Nanobody substitutions against a DNA-directed DNA polymerase

The surface covered by this nanobody lay where a loop ran into a helix on a DNA-directed DNA polymerase from Candidatus Woykebacteria. It offered exposed backbone, a threonine and a phenylalanine at the start of the helix, several lysines, and hydrophobic side chains from nearby helices. Every structure and binding effect described here was computed, and none was measured.

Target sequence: MIYLIHGQNQVDSRRFLSKLKSNYQNIESISGKHLTGDELKRTLPKFSHSLFGDKSALLIEGFKGEWPIIPTKLPEGLDIILWAEDKVELGKVEVKNFLFHRITKATVFKLADAILFKREKEALMLAAELISTKEPNEKIIGALGRGFYLVYCAKEDTLTGSQLATFAQKKITDQSKLWSKIGLKKALIYLLWSDVALKEGAKANLVFTSFVSRVAVT

Starting nanobody: QVQLQESGGGSVQAGGSLRLSCVASGSTSSIDAMDWYRQAPGKQRELVAGINRGGITVYGDFVKGRFTISRDNAKNTVYLQMDSLKPEDTAVYYCAAQELIDMYYANFYWGHGTQVTVSS

The two are predicted to dock like this:
Amino acid sequence: MIYLIHGQNQVDSRRFLSKLKSNYQNIESISGKHLTGDELKRTLPKFSHSLFGDKSALLIEGFKGEWPIIPTKLPEGLDIILWAEDKVELGKVEVKNFLFHRITKATVFKLADAILFKREKEALMLAAELISTKEPNEKIIGALGRGFYLVYCAKEDTLTGSQLATFAQKKITDQSKLWSKIGLKKALIYLLWSDVALKEGAKANLVFTSFVSRVAVT
Amino acid sequence: QVQLQESGGGSVQAGGSLRLSCVASGSTSSIDAMDWYRQAPGKQRELVAGINRGGITVYGDFVKGRFTISRDNAKNTVYLQMDSLKPEDTAVYYCAAQELIDMYYANFYWGHGTQVTVSS
Repeated sequence: MIYLIHGQNQVDSRRFLSKLKSNYQNIESISGKHLTGDELKRTLPKFSHSLFGDKSALLIEGFKGEWPIIPTKLPEGLDIILWAEDKVELGKVEVKNFLFHRITKATVFKLADAILFKREKEALMLAAELISTKEPNEKIIGALGRGFYLVYCAKEDTLTGSQLATFAQKKITDQSKLWSKIGLKKALIYLLWSDVALKEGAKANLVFTSFVSRVAVT
Repeated sequence: QVQLQESGGGSVQAGGSLRLSCVASGSTSSIDAMDWYRQAPGKQRELVAGINRGGITVYGDFVKGRFTISRDNAKNTVYLQMDSLKPEDTAVYYCAAQELIDMYYANFYWGHGTQVTVSS
């Protein structure tokens, strides 16, 4: 069995790795820093000896995802565990794949990004999660307002000279390519109406679902 | 405080290559990302490339795969490999370091810049 444990959420990937390791009586760790297929072939025979159905694993720490020659057949009773610090792509390699994104909780910013990238399905799911976890309506409205405002500023070429972080500036610029100026103005008006409805006691799930659906066709 | 030292600028013929380096020193433990920006005379400063702690990169649209940002954490150094250079790449190239304030904003530290000149 070959396990691939990867993704930027190293807290969760290390936690999963620790749980997986508990299934084995013998575990050897090697560095993946400069591991080649030839080095892997030389290492595998050291683990070919099992006693009375013992489970053994070879842990490759810091696997880079560079195109290694992964063995098609493993010694009996030996598993390989690949742990990577980031997402890796292995093409046609058959592995048990466990990807750990930074998907800890829906945030109001992830919702704003989903809407601004025109990802209606994802936006509806994130809105439902924020409401189910009782995120304050004001935080949701505030994040949406800021996101649309910054995208509008990008559309007007008025983002220059700000302390806007580089990755945020790139993201907002890319989002702005998906919107017309008229569409952005309409979205901001719908957001104002959503804020008023919430303050008058409308149910959050109905208000935010309606908002997401309206701006998806704008 | 963070200090940035650029190197590797110079003159090259169109189609040539250059490799820029930027070494960070001082209070570098707080740096969340490092970037390359450029500014041609009479134009606004524009993003060339950025790289964060996790090794995720972004590029300006004009790069179109010609430039590659990378880093060496052991040396607190960021690199910009510039291939297939064009005369319109002529600019002062600035290294920047970012300390994130929140999701949208950062404190920026700037290098002094290094001149890149690409002749026809």

Residues are numbered sequentially along each chain, without an antibody numbering scheme. In the starting model, the binder's Asp35, Tyr37 and Gln98 hydrogen-bonded to target Thr166, while Asn52 and Val58, in the binder's CDR2 loop, rested against target Phe167. The CDR3 loop ran along target Gln163, Leu164 and Ala165 and reached across to Phe109. A script chose the substitutions, and each candidate was built on and compared with the best design so far, which we will call the reference.

1. What Phe108Leu did to predicted binding was weaken it. In the reference, this CDR3 phenylalanine lay against target Leu164 and Ala165. Leucine only grazed Gly161, Ser162 and Gln163, earlier in the same target loop. Both side chains are hydrophobic, so the difference probably came from shape, with a broad ring covering the loop better than a shorter, branched group. We kept the starting design.

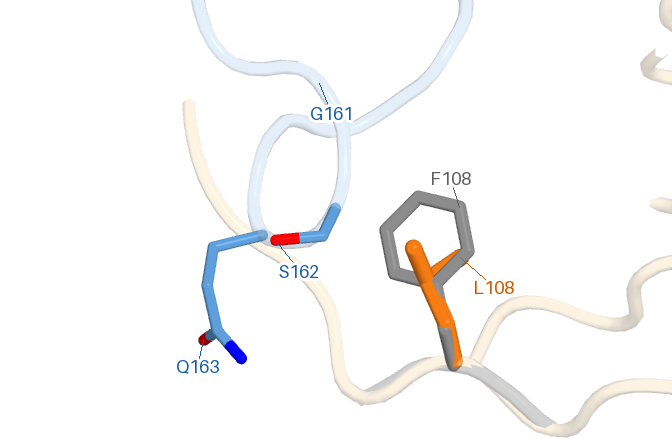
Phe108Leu is shown beside target Gly161, Ser162 and Gln163, with the old side chain in gray, the new one in orange and target residues in blue. Each close-up shows one of several predicted models, with close polar atoms joined by dashes; only those that persist from model to model count as bonds in the text.

2. Under Tyr105Trp, modelled binding to the target was worse. The tyrosine, also in CDR3, leaned on target Gln163 and Leu164. Tryptophan kept those neighbors and added Ser162, so touching more of the target was no guarantee of improvement. The larger ring may have fitted awkwardly, but the contacts did not explain the loss. Tyr105 stayed.

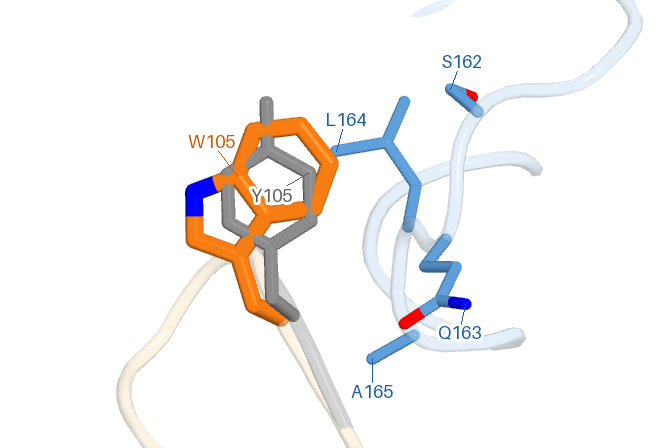
Tyr105Trp is overlaid in the new pose, alongside target Ser162 through Ala165.

3. The Gln98Tyr candidate showed a loss in predicted affinity. From the base of CDR3, glutamine had hydrogen-bonded to both the backbone and the side chain of target Thr166. Tyrosine touched target Ala165 and Thr166 but made neither bond. Elsewhere, binder Val58 and Asp61 lost their hold on target Lys170, while binder Gln1 met target Phe16 and binder Ile101 met target Leu99 and His101. Those additions apparently could not repay the lost polar interactions, and the reference stood.

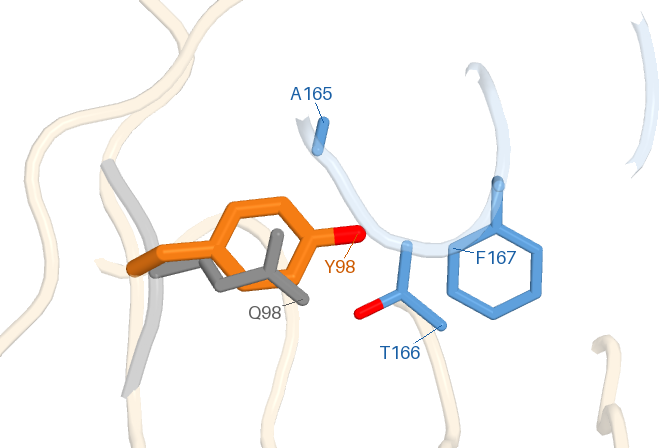
Gln98Tyr is overlaid in the new pose, with target Ala165, Thr166 and Phe167.

4. The computed affinity conferred by Tyr59Phe roughly equalled that of the reference. This CDR2 residue only brushed target Lys170, with or without its hydroxyl. A group so peripheral to the interface presumably had little to contribute. The substitution was not carried forward.

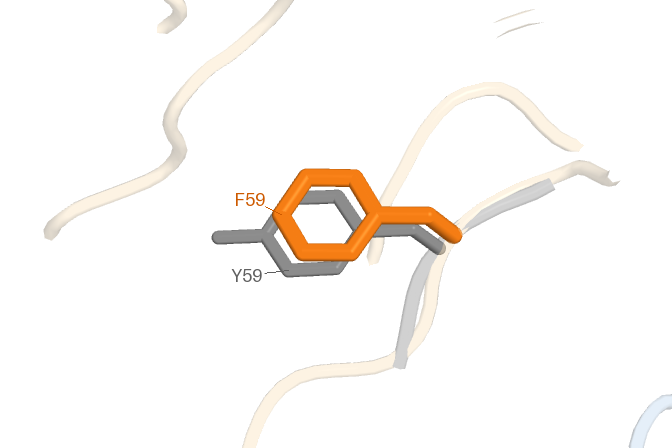
Tyr59Phe appears with no target residue near enough to be drawn.

5. Asp35Pro was, by prediction, probably a neutral change. Aspartate in CDR1 had both touched and hydrogen-bonded to target Thr166. Proline kept the touch without the bond, and binder Gln98 sat less snugly against that threonine. In exchange, binder Ala33 reached target Phe167, binder Tyr37 hydrogen-bonded to target Gln169, and the backbone of binder Tyr59 bonded to target Lys170. Gains and losses may have cancelled. The reference retained Asp35.

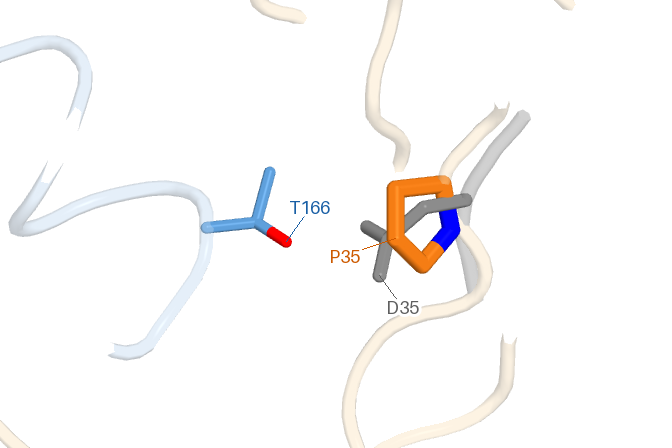
Asp35Pro is shown next to target Thr166.

6. What Val58Trp did was weaken the expected binding. The small CDR2 valine had fitted against both Phe167 and Lys170 of the target. Tryptophan held on to Phe167 alone, the nanobody moved on the surface, and binder Asn52 lost its own contact with that ring. The likely reading is that tryptophan was too bulky to sit here without disturbing its neighbors. We stayed with valine.

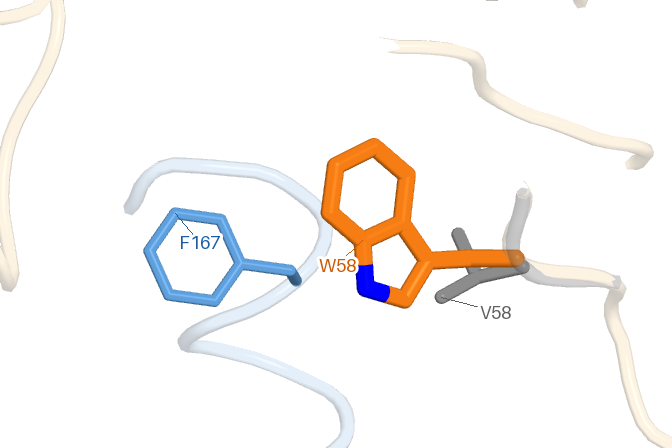
Val58Trp is overlaid in the new pose, beside target Phe167.

7. Under Met103Pro, binding to the target was predicted to be better. Methionine and proline both rested on target Phe109. Binder Ala33 gained a contact with target Phe167, while binder Asp61 lost its salt bridges to target Lys170 and Lys177 but also escaped the like charge of target Asp174. These mixed changes gave no clear explanation. Because proline restricts the backbone, one possibility is that it held CDR3 in a suitable shape while preserving the hydrophobic contact. This candidate became the reference.

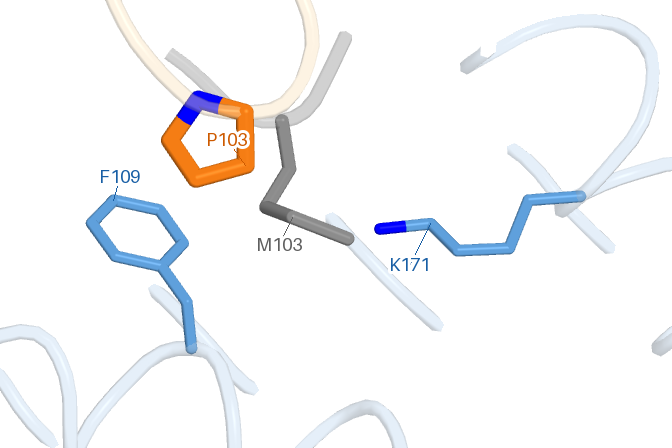
Met103Pro is overlaid in the new pose, with target Phe109 and Lys171.

8. The Gln98Glu candidate showed a gain in predicted affinity. Glutamate kept the hydrogen bonds from this CDR3 position to the backbone and side chain of target Thr166, although contact with target Ala165 lapsed. It has nearly the shape of glutamine, but carries a negative charge. Recall that Thr166 began a helix, a place where free backbone NH groups tend to welcome a carboxylate. The same bonds may therefore have become more favorable. The reference now carried both Glu98 and Pro103.

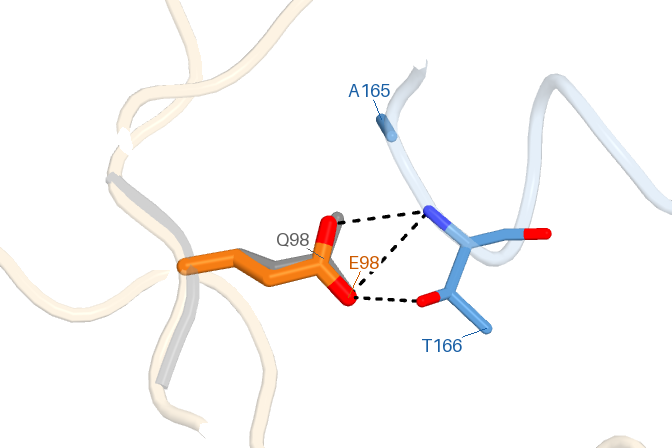
Gln98Glu is overlaid in the new pose, next to target Ala165 and Thr166.

9. The modelled affinity conferred by Asn107Thr was about level with that of the reference. Although this position lay in CDR3 between residues that touched the target, neither asparagine nor threonine made a lasting contact of its own. Exchanging one small polar group for another there plausibly left the interface undisturbed. Asn107 remained.

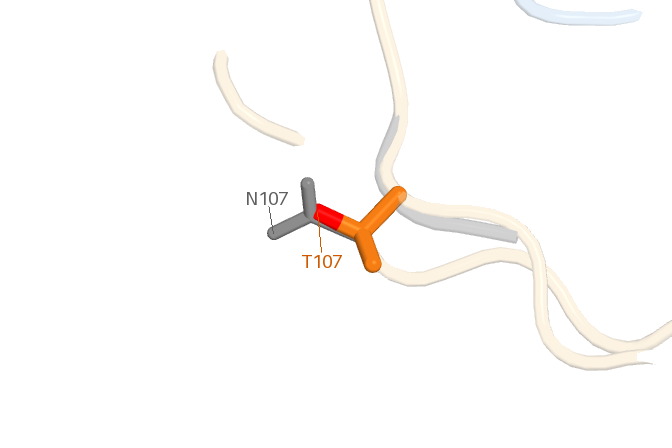
Asn107Thr is overlaid in the new pose, with no target residue close enough to draw.

10. Glu98Leu was, by prediction, probably a far worse binder. Glutamate had been hydrogen-bonded to target Thr166, and a leucine side chain cannot form such bonds. The candidate could not be placed reliably on the target, so we had no new contacts to inspect. Taken with glutamine, glutamate and tyrosine at this position, the result suggested that the start of the target helix called for a well-placed hydrogen-bond acceptor. We kept Glu98.

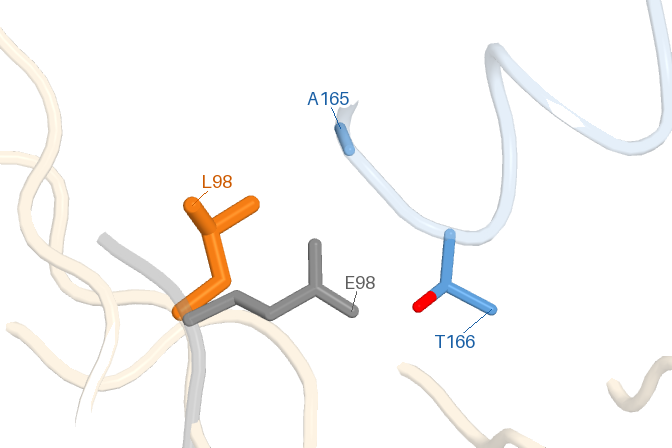
Glu98Leu is laid onto the earlier design's pose, beside target Ala165 and Thr166.

11. What Ala106Tyr did to computed binding was weaken it greatly. This CDR3 alanine had nestled against target Ala165 while its backbone hydrogen-bonded to the backbone of target Gln163. With tyrosine, no dependable arrangement of the complex emerged. Backbone pairing brings two chains close together, and a large ring probably could not fit where a methyl group had. Alanine stayed in the reference.

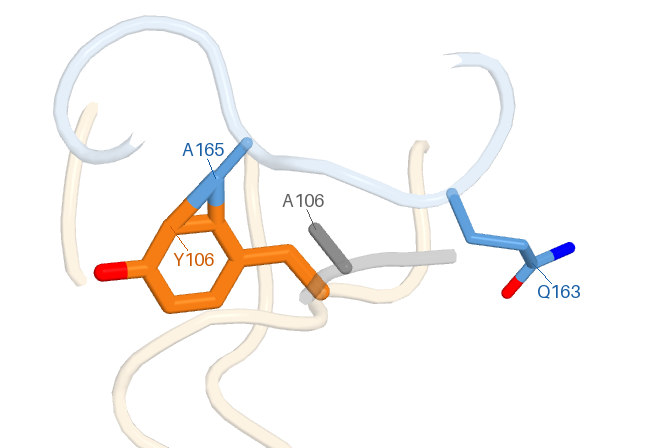
Ala106Tyr is shown with target Gln163 and Ala165.

12. Under Asn52Tyr, predicted binding was far worse. Both the old and the new CDR2 side chain touched target Phe167, but with tyrosine the nanobody settled into a different position. Pairing aromatic rings can be favorable when there is room. Here, as with tryptophan at binder position 58, added bulk beside Phe167 seemed to displace the binder. Asn52 was retained.

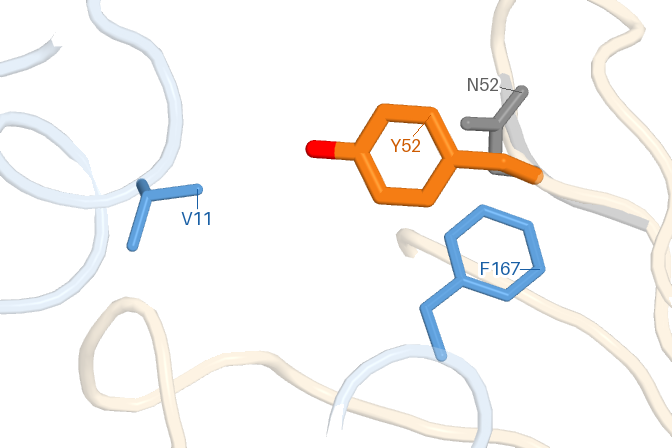
Asn52Tyr is overlaid in the new pose, with target Val11 and Phe167.

13. The Tyr104Phe candidate showed a large loss in predicted affinity. This CDR3 tyrosine sat among target Phe109, Arg146, Leu150 and Ile172, with its backbone hydrogen-bonded to that of target Ala165. Phenylalanine preserved all of this. Nearby, binder Tyr105 came to lie against target Arg146, and binder Phe108 lost touch with target Gln163. It is tempting to blame the missing hydroxyl, but no hydrogen bond had been seen for it, and the contacts did not account for so large an effect. The reference kept Tyr104.

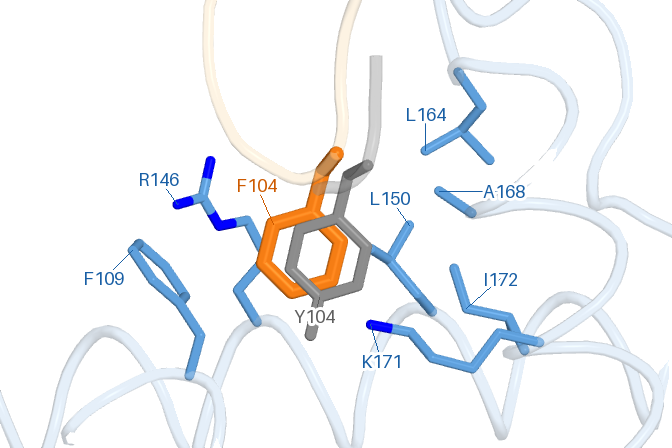
Tyr104Phe is shown among target residues including Phe109, Arg146, Leu150 and Ile172.

14. The affinity expected from Tyr105Leu roughly matched that of the reference. In the current reference, this CDR3 tyrosine hydrogen-bonded to target Arg146 as well as lying on target Gln163 and Leu164. Leucine gave up the bond and kept the packing. That suggested that neither the bond nor an aromatic ring was essential, although the earlier tryptophan argued for a limit on size. The substitution was not adopted.

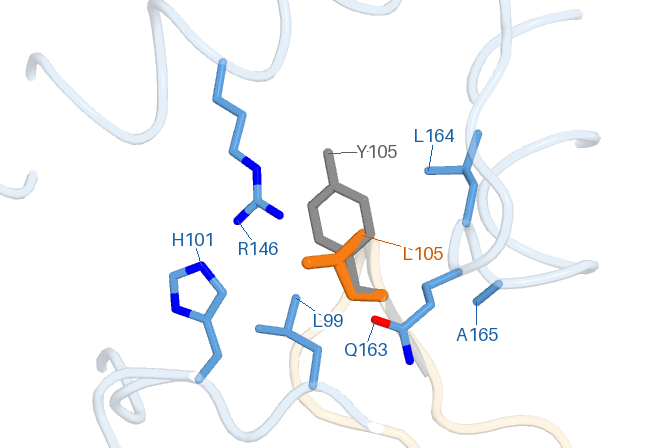
Tyr105Leu is overlaid in the new pose, with target residues including Arg146, Gln163 and Leu164.

15. Tyr104Leu was, in the model, probably a neutral change. Leucine kept the backbone bond to target Ala165 and the contact with Phe109, but no longer reached target Arg146, Leu150 or Ile172. Binder Ala33 also parted from target Phe167. Notice that leucine lacks the hydroxyl just as phenylalanine does, and touched less of the target, yet fared much better. A simple need for the hydroxyl or the ring could not explain both results, and the contacts left the puzzle open. The reference was unchanged.

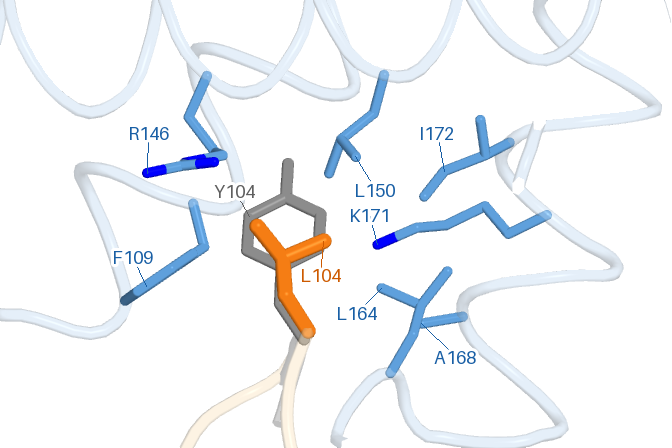
Tyr104Leu is overlaid in the new pose, among target residues including Phe109, Arg146, Leu150 and Ile172.

The best design overall was therefore the eighth candidate, carrying Met103Pro and Gln98Glu. It was predicted to bind far better than the starting nanobody, with moderate confidence in the modelled interface.

Final sequence: QVQLQESGGGSVQAGGSLRLSCVASGSTSSIDAMDWYRQAPGKQRELVAGINRGGITVYGDFVKGRFTISRDNAKNTVYLQMDSLKPEDTAVYYCAAEELIDPYYANFYWGHGTQVTVSS

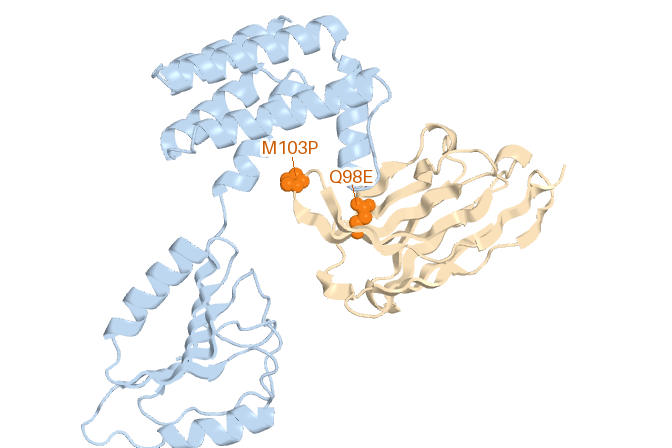
The whole final complex is shown with the target in pale blue, the binder in pale orange and the side chains from Gln98Glu and Met103Pro as orange spheres.

So what did this target want from a binder? At target Thr166, the predictions favored a hydrogen-bond acceptor at binder position 98, with glutamate ahead of glutamine. Binder Asp35, Tyr37 and Leu47 surrounded the same threonine, although proline could stand in at 35. Along the target loop, they favored a close-fitting CDR3, with the backbones of binder residues 104 and 106 paired to target Ala165 and Gln163. That fit went with proline at binder position 103, tyrosine or leucine at 104 and 105, a small alanine at 106 and the phenylalanine ring at 108. Around target Phe167, they favored the binder's compact Asn52 and Val58.

The predictions argued against large aromatic side chains at binder positions 52, 58 and 106, tryptophan at 105, leucine at 108, and replacements at 98 that gave up the bonds to target Thr166. They also argued strongly against phenylalanine at binder position 104, however conservative that substitution looked.